# A minibinder against a bacterial YCII-related domain

The surface covered by the binder on this bacterial YCII-related domain-containing protein had three parts: a stretch of β-sheet, a proline-rich loop and a helical flank. An 89-residue helical minibinder lay across them. All structures and binding effects described here were computed rather than measured.

Target sequence: MKNFVLLLRVNTNMDPGAFTDPREVADRAKWLEDVKEKGIVKNLGGTMPPIPPMATTIFADGSVKEGPFKEVEHFLTGFLIIEVEDLEAAKKIAATNPILVAGGSVEIREILLR

Starting binder: SEARRKLIEKLIDTIKGIQLLLAVATPEELLETFQAVPFDKVLGKELVDKFVDELVEIVENYGPEEAFPKIKKVLKEVEKRLEEALANN

This is the structural model for those sequences.
Amino acid sequence: MKNFVLLLRVNTNMDPGAFTDPREVADRAKWLEDVKEKGIVKNLGGTMPPIPPMATTIFADGSVKEGPFKEVEHFLTGFLIIEVEDLEAAKKIAATNPILVAGGSVEIREILLR
Amino acid sequence: SEARRKLIEKLIDTIKGIQLLLAVATPEELLETFQAVPFDKVLGKELVDKFVDELVEIVENYGPEEAFPKIKKVLKEVEKRLEEALANN
């Protein structure tokens, strides 16, 4: 079994209206329940607001920019950690996340435990 | 002033960022996020307290499916008030 972080990302081109449809709100809640029922959640994660008082970035030259790391147009806004057999299994779980329909993305990264 | 204009512009970007959280956050997390931002430095304590009271009412009295559209409406009104402040600066 391997550990994967799912990194939920949004961007400024997404329409916030798409996130408030009752069907889509229900789909988000159901997705998380379904994943939890599979017994694969290693860490339930959390929401990471991509805004200045709750995010900042420090660079190697010592400079500090308020807000999330913006060199990628899609900002991190949440995460969870799952334990599954391999990357293909992680992709199948992530591919059903409703953020994708809303125009966001899910970055999947294997965590090498020591 | 230029400093005030920059602050208003930063808060407009911030409220737009909070709106993106509608895709991932719970209603409670949206309220907590809103309260962390010093919107009162531009909009005044009385108006911001009113917005917070509206958000608390929504979070306490509605399930998520009804809460999210109502929260979006409040966040859009905050954005509108910030844009009005920018225009009058």
């Amino acid at each position: 079994m391997k550990n994967f972080v799912l990194l939920l990302r949004v961007n400024t081109n997404m329409d916030p209206g798409a996130f408030t449809d009752p069907r889509e709100v229900a789909d988000r809640a159901k997705w998380l329940e379904d994943v939890k029922e599979k017994g694969i959640v290693k860490n339930l994660g959390g929401t990471m607001p991509p805004i200045p008082p709750m995010a900042t970035t420090i660079f190697a030259d010592g400079s500090v920019k308020e807000g999330p790391f913006k060199e990628v147009e899609h900002f991190l806004t949440g995460f969870l950690i799952i334990e599954v057999e391999d990357l293909e299994a992680a992709k199948k779980i992530a591919a059903t996340n409703p953020i994708l329909v809303a125009g966001g993305s899910v970055e999947i990264r294997e965590i090498l435990l020591r | 002033s230029e400093a005030r204009r920059k602050l208003i512009e930063k808060l407009i970007d911030t409220i737009k960022g909070i709106q993106l959280l509608l895709a991932v956050a719970t209603p409670e997390e949206l309220l907590e996020t809103f309260q962390a931002v010093p919107f009162d430095k531009v909009l005044g304590k009385e108006l911001v307290d009113k917005f917070v009271d509206e958000l608390v009412e929504i979070v306490e009295n509605y399930g998520p499916e009804e809460a999210f559209p109502k929260i979006k409406k409040v966040l859009k009104e905050v954005e509108k008030r910030l844009e009005e402040a920018l225009a009058n600066n």

Binder helix 1 reached all three parts, including target Val10 and Thr77 in the sheet, Ile51 in the loop and Phe19 on the flank. Helix 2 met the target loop from Thr47 to Met54, and helix 5 rested on target Gly17, Thr20, Pro22 and Val25. Each round changed the best binder so far, here called the template.

## Helices 1 and 5 along the helical flank

Round 1 combined Gln19Trp and Leu20His. Relative to the starting design, predicted affinity was lowered. Binder Gln19 had rested on target Pro16, and Leu20 on target Val10 and Asn11. The variant could not be placed reliably, so its contacts were unknown. A polar histidine may have suited the valine poorly, but the bulky tryptophan could equally have been responsible.

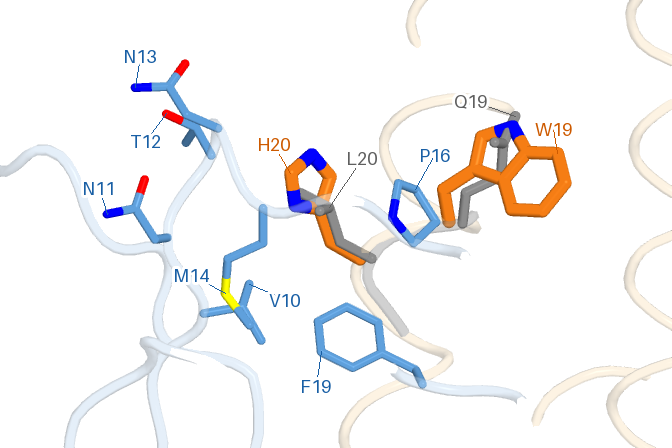
Gln19Trp and Leu20His near target Val10, Asn11 and Pro16, with old side chains gray, new ones orange and target residues blue. Throughout, dashed lines are the polar contacts of just the one model drawn; the text counts only contacts that most of the models share.

In round 2 the binder was changed by Lys72Gly. What followed was a large enhancement of predicted binding, and this became the template. The lysine had lain against target Gly17 and Thr20, whereas glycine only grazed Thr20. Binder Leu21 exchanged target Pro50 for Thr47, and binder Phe68 left target Thr20. Plausibly, holding a charged group against this patch without an acidic partner had been costly.

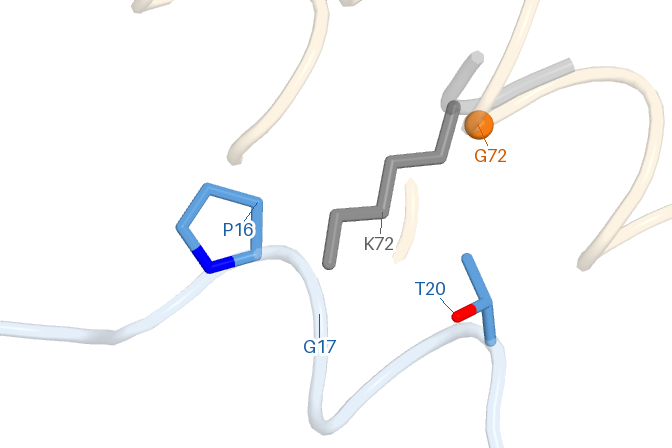
Lys72Gly beside target Pro16, Gly17 and Thr20.

Phe68Leu, placed in the template in round 3, shifted modelled binding very unfavorably. Both side chains touched target Val25, while binder Leu21 traded target Thr47 for Pro50 and Thr77. The smaller residue may have altered how the helices sat together, but the contacts did not explain so large a loss.

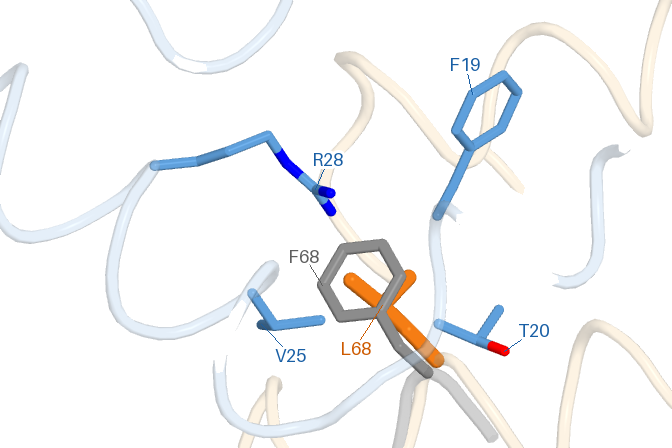
Phe68Leu with target Phe19, Thr20, Val25 and Arg28.

Round 4 brought Ala23Pro and Phe68Pro. Computed affinity fell far below the template's, and no dependable pose emerged. Binder Ala23 had touched target Phe19 and made a backbone hydrogen bond to target Arg28, while Phe68 had met target Val25. Proline lacks the amide hydrogen that helices rely on, so either change could have distorted its helix.

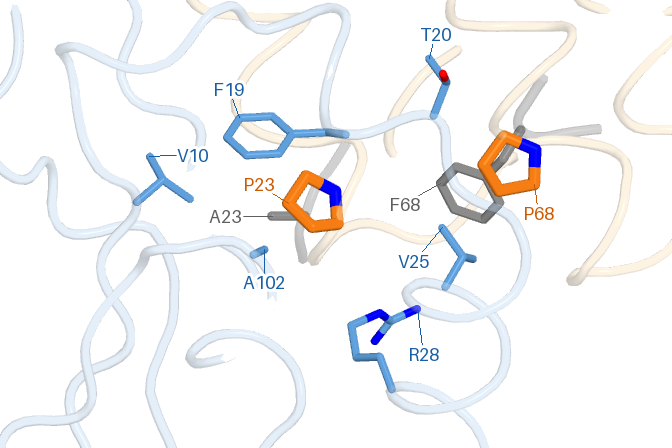
Ala23Pro and Phe68Pro near target Phe19, Val25 and Arg28.

For round 5 the binder took Leu22Phe and Val24Ile, and the prediction was severe impairment. Binder Leu22 had nestled against target Phe19 and Thr20, with a backbone hydrogen bond to Arg28, and binder Val24 had sat on target Leu8 and Thr77. Both replacements were larger, which suggested crowding, though the modelled complex was too uncertain to show it.

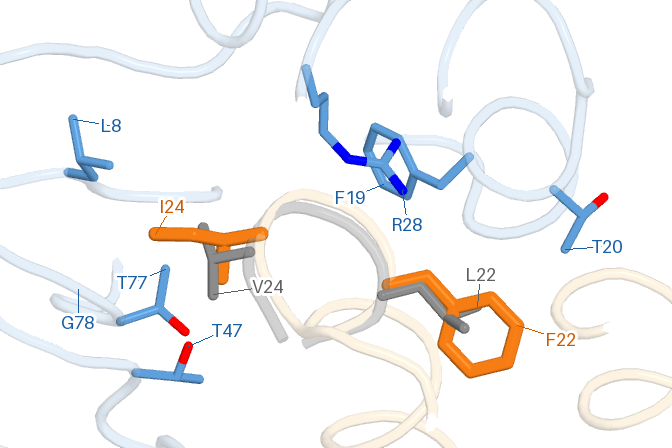
Leu22Phe and Val24Ile among target Leu8, Phe19, Thr20, Arg28 and Thr77.

## Around target Pro16 and the sheet

Gln19Arg, introduced in round 6, moved predicted binding in an unfavorable direction. Arginine leaned on target Pro16 as glutamine had, and binder Ala36 lost its contact with target Met54. The new charge found no partner and perhaps added only a desolvation cost.

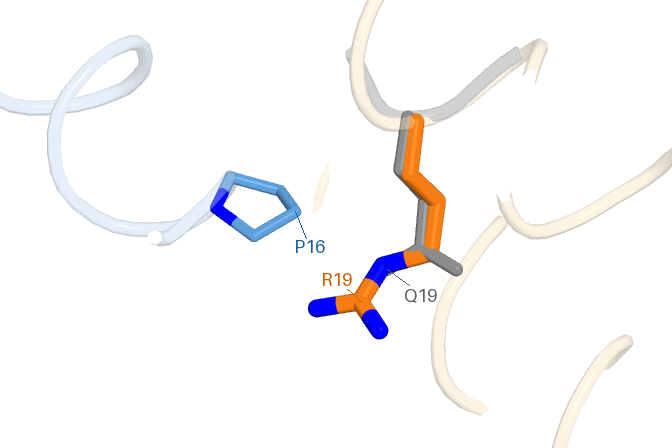
Gln19Arg next to target Pro16.

Round 7 paired Leu20Met with Glu29Lys. Against the template, expected affinity was reduced. Binder Leu20 had covered target Val10, Asn11 and Phe75; methionine kept Val10 but otherwise turned to Thr12 and Pro16. Lys29 gave up the glutamate's hydrogen bond to target Thr47 and found no lasting substitute, while binder Leu21 picked up target Pro50. Either change could have accounted for the decline.

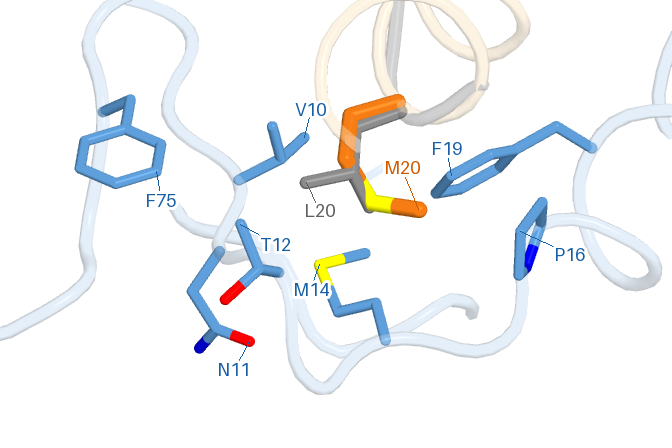
Leu20Met with target Val10, Asn11, Thr12, Pro16 and Phe75.

In round 8 the binder was altered by Gln19Met, and computed binding was impaired. Methionine still touched target Pro16, but binder Leu20 came away from target Phe75. With a charged and a hydrophobic replacement both falling short, the shorter, neutral glutamine seemed a better fit to its surroundings.

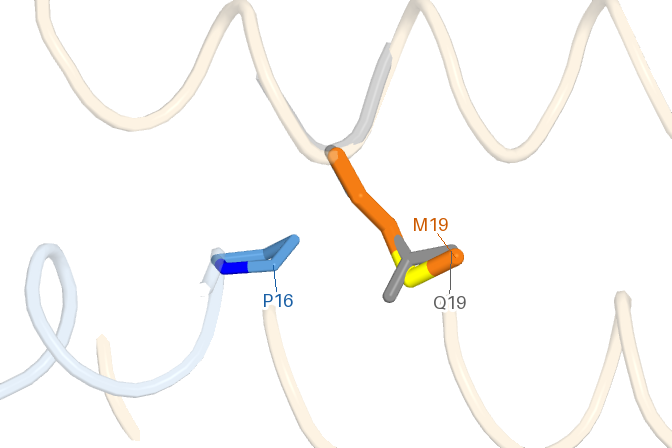
Gln19Met next to target Pro16.

Val24His and Ala36Val, put into the template in round 9, shifted predicted binding sharply for the worse. Binder Val24 had contacted target Leu8 and Thr77; histidine kept Leu8 and met Thr47 and Gly78 instead of Thr77. Val36 added target Pro53 to the alanine's contact with Met54, and binder Leu21 moved from target Thr47 to Pro50 and Thr77. Pressing a polar ring onto the sheet may have been costly, but so may putting a β-branched valine in helix 2.

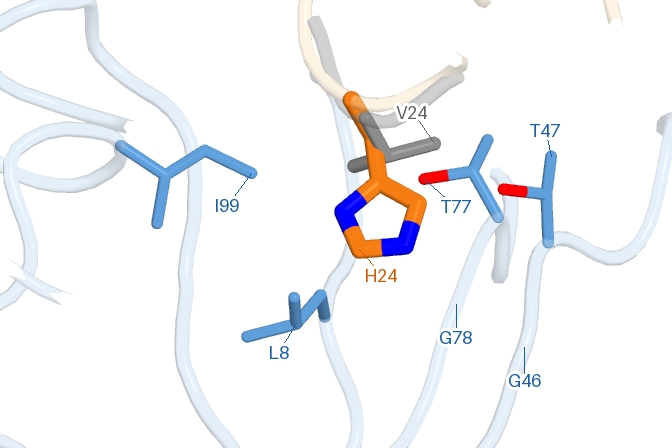
Val24His among target Leu8, Thr47, Thr77 and Gly78.

## Target Val25 and the proline-rich loop

Round 10 tried Ala25Asn with Glu65Tyr. Modelled affinity dropped far below that of the template. Binder Ala25, in a loop, had only brushed target Thr47, and Glu65 had lain on target Val25. The variant settled into no trustworthy arrangement, so the cause remained open.

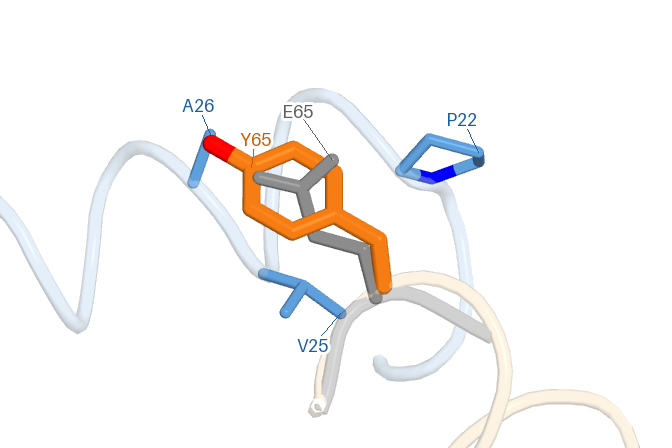
Glu65Tyr facing target Pro22, Val25 and Ala26.

In round 11 the binder received Gly17Arg and Phe68Leu. The result was a large predicted enhancement, and both were carried forward. Binder Gly17 had scarcely reached target Pro50 and Ile51. Arginine lay against target Ile51 and Phe75 and hydrogen-bonded to the backbone of Pro50 and Glu71. Leu68 kept the contact with target Val25. Elsewhere, binder Leu20 gained target Met14, Leu21 gained target Thr77, and Val24 lost target Leu8.

Because Phe68Leu alone had done badly in the same template, the gain pointed to Arg17. Its long aliphatic stem probably filled a hydrophobic gap left by glycine, with its charged tip accommodated by backbone carbonyls.

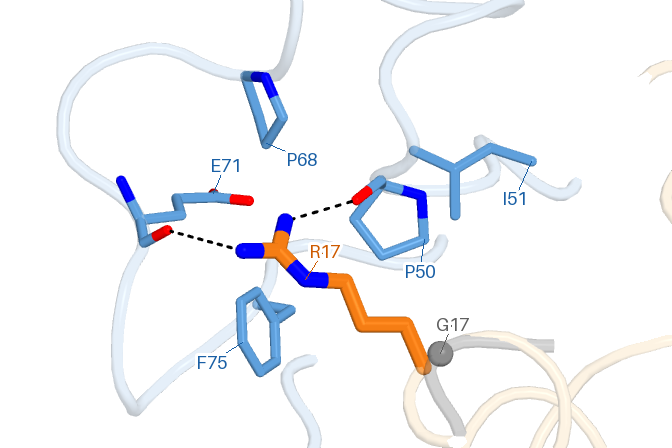
Gly17Arg with target Pro50, Ile51, Glu71 and Phe75.

Arg17Gln and Ala23Lys, placed in the new template in round 12, shifted computed binding very unfavorably. Gln17 retained only target Ile51, losing Phe75 and the hydrogen bonds. Lys23 preserved the alanine's contacts with target Phe19 and Arg28, reached Met14 and Ala102, and formed a salt bridge with Glu24. Binder Ala25 gained a backbone hydrogen bond to target Arg28, while Leu20 lost target Asn11 and Leu22 lost target Thr20. The new salt bridge was therefore no guarantee of improvement. Shortening residue 17, crowding at 23, or both may have outweighed it.

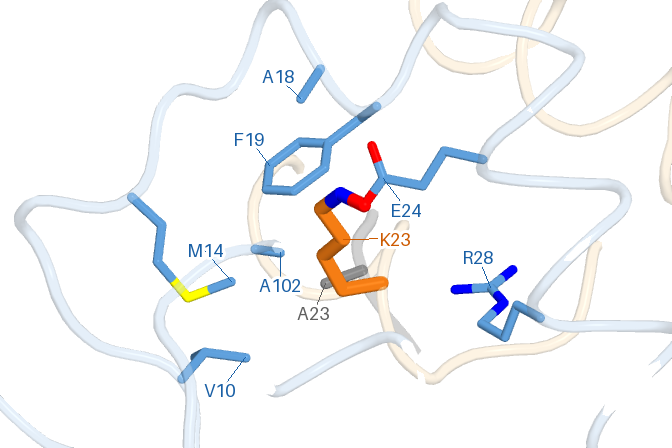
Ala23Lys near target Met14, Phe19, Glu24, Arg28 and Ala102.

## The edges formed by helices 2 and 5

Round 13 joined Val56Lys to Gly72Tyr. Predicted affinity was raised, and the pair entered the template. Neither valine nor lysine at binder position 56 held a contact with the target. Gly72 by then had none either, but tyrosine spread over target Pro16, Gly17 and Thr20. Binder Leu20 gained target Pro16, and Leu22 lost target Thr20.

A flat, neutral ring suits a surface of proline and glycine, which suggested that the original Lys72 had been limited by its chemistry more than its bulk. Still, the tyrosine was never tested alone, and Lys56 may have contributed indirectly.

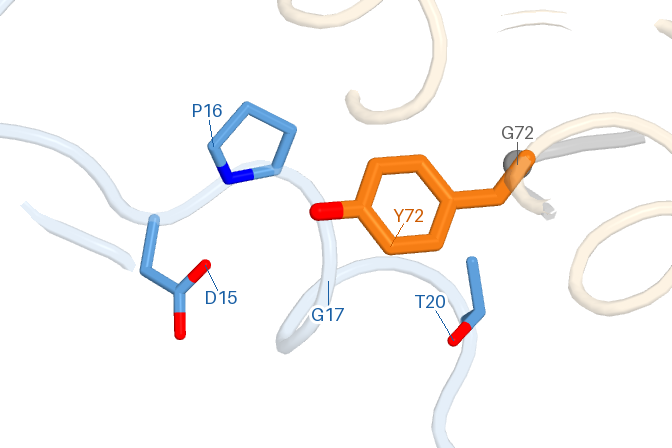
Gly72Tyr beside target Asp15, Pro16, Gly17 and Thr20.

In round 14 the binder was changed by Glu29Gln, with essentially no net effect on modelled binding, so the template kept glutamate. Glutamine preserved the hydrogen bond to target Thr47 and also rested against it. The threonine apparently did not need a charged partner.

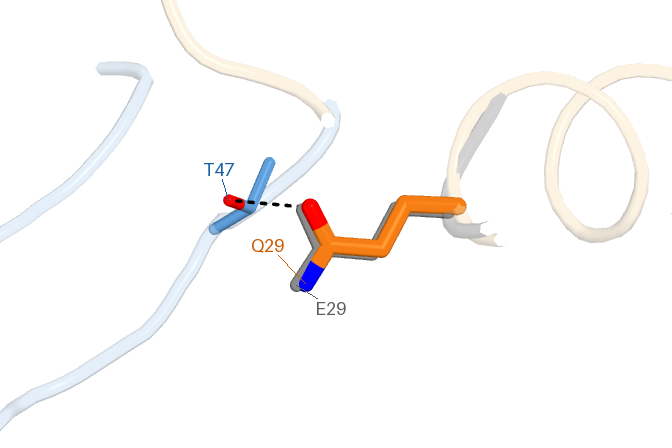
Glu29Gln next to target Thr47.

Arg17Lys and Pro64Ala, introduced in round 15, left predicted binding about where it was and were not retained. Lysine stayed against target Ile51 and Phe75 but lacked the arginine's hydrogen bonds. Ala64, like the proline, only skimmed target Val25. Unless the two changes offset each other, a long, positively charged side chain at 17 mattered more than those particular bonds.

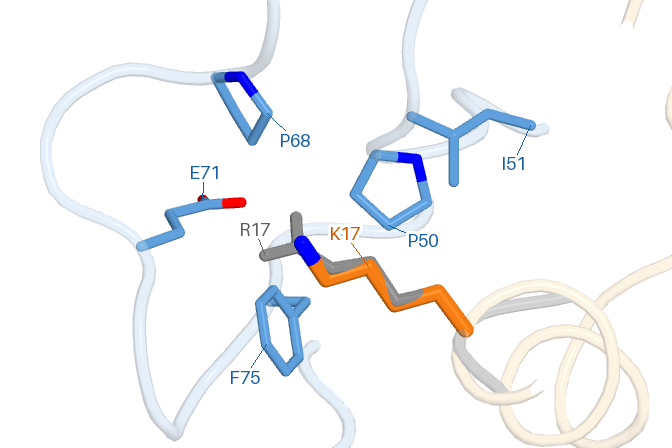
Arg17Lys with target Pro50, Ile51, Glu71 and Phe75.

Round 16 tested Glu65Met. Computed affinity was neither appreciably raised nor lowered, and the template stood. Methionine kept target Val25 and added Pro22, while binder Thr33 gained target Ile51. Extra hydrophobic contact at this edge seemed to be worth little.

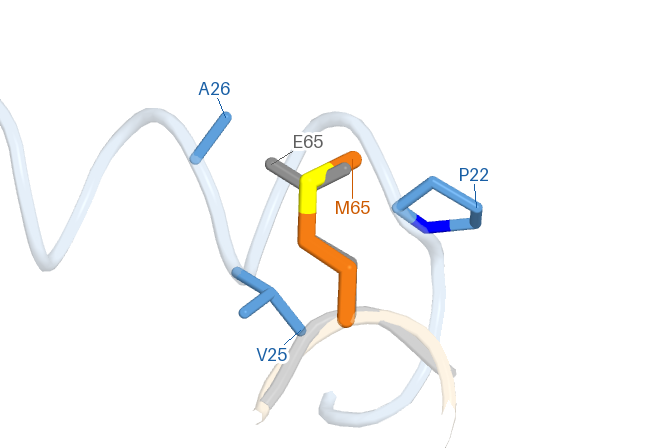
Glu65Met facing target Pro22, Val25 and Ala26.

## The interface as a whole

The best design was the template from round 13, predicted to bind far better than the start. It carried Gly17Arg, Val56Lys, Phe68Leu and Lys72Tyr, the last reached by way of glycine.

Final binder: SEARRKLIEKLIDTIKRIQLLLAVATPEELLETFQAVPFDKVLGKELVDKFVDELKEIVENYGPEEALPKIYKVLKEVEKRLEEALANN

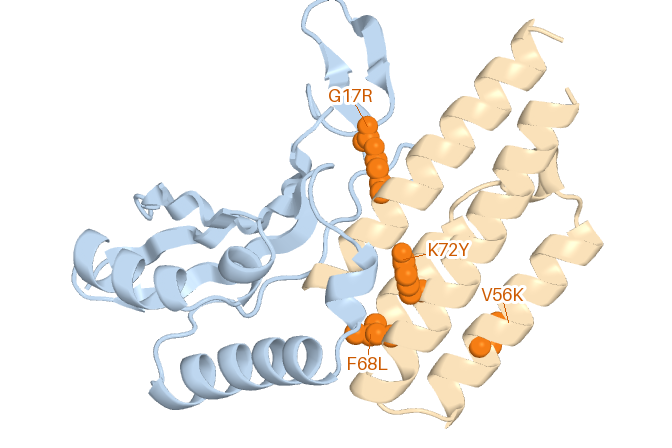
The final complex, with the target pale blue, the binder pale orange and side chains that differ from the start as orange spheres.

The predictions favored an interface carried by binder helix 1. Position 17 did best with a long, basic side chain, arginine or probably lysine, across target Ile51 and Phe75. Binder Leu20, Leu21 and Val24 supplied aliphatic contact with the sheet, Leu22 and Ala23 met target Phe19 and made backbone hydrogen bonds to Arg28, and glutamine remained the preferred residue at 19. The salt bridge from binder Lys10 to target Glu66 persisted but was never probed.

At the edges, the models favored a hydrogen-bonding glutamate or glutamine at binder position 29 for target Thr47, and an uncharged residue at 72, with tyrosine over target Pro16, Gly17 and Thr20 in the best design. Position 65 accepted glutamate or methionine. Leu68 was carried along with Arg17 and was unfavorable by itself.

The predictions argued against lysine at 72 and against arginine or methionine at 19. Less specifically, since these changes came in pairs, they also disfavored prolines within the contact helices, lysine at 29, and bulkier or more polar side chains at binder positions 20, 22, 23 and 24.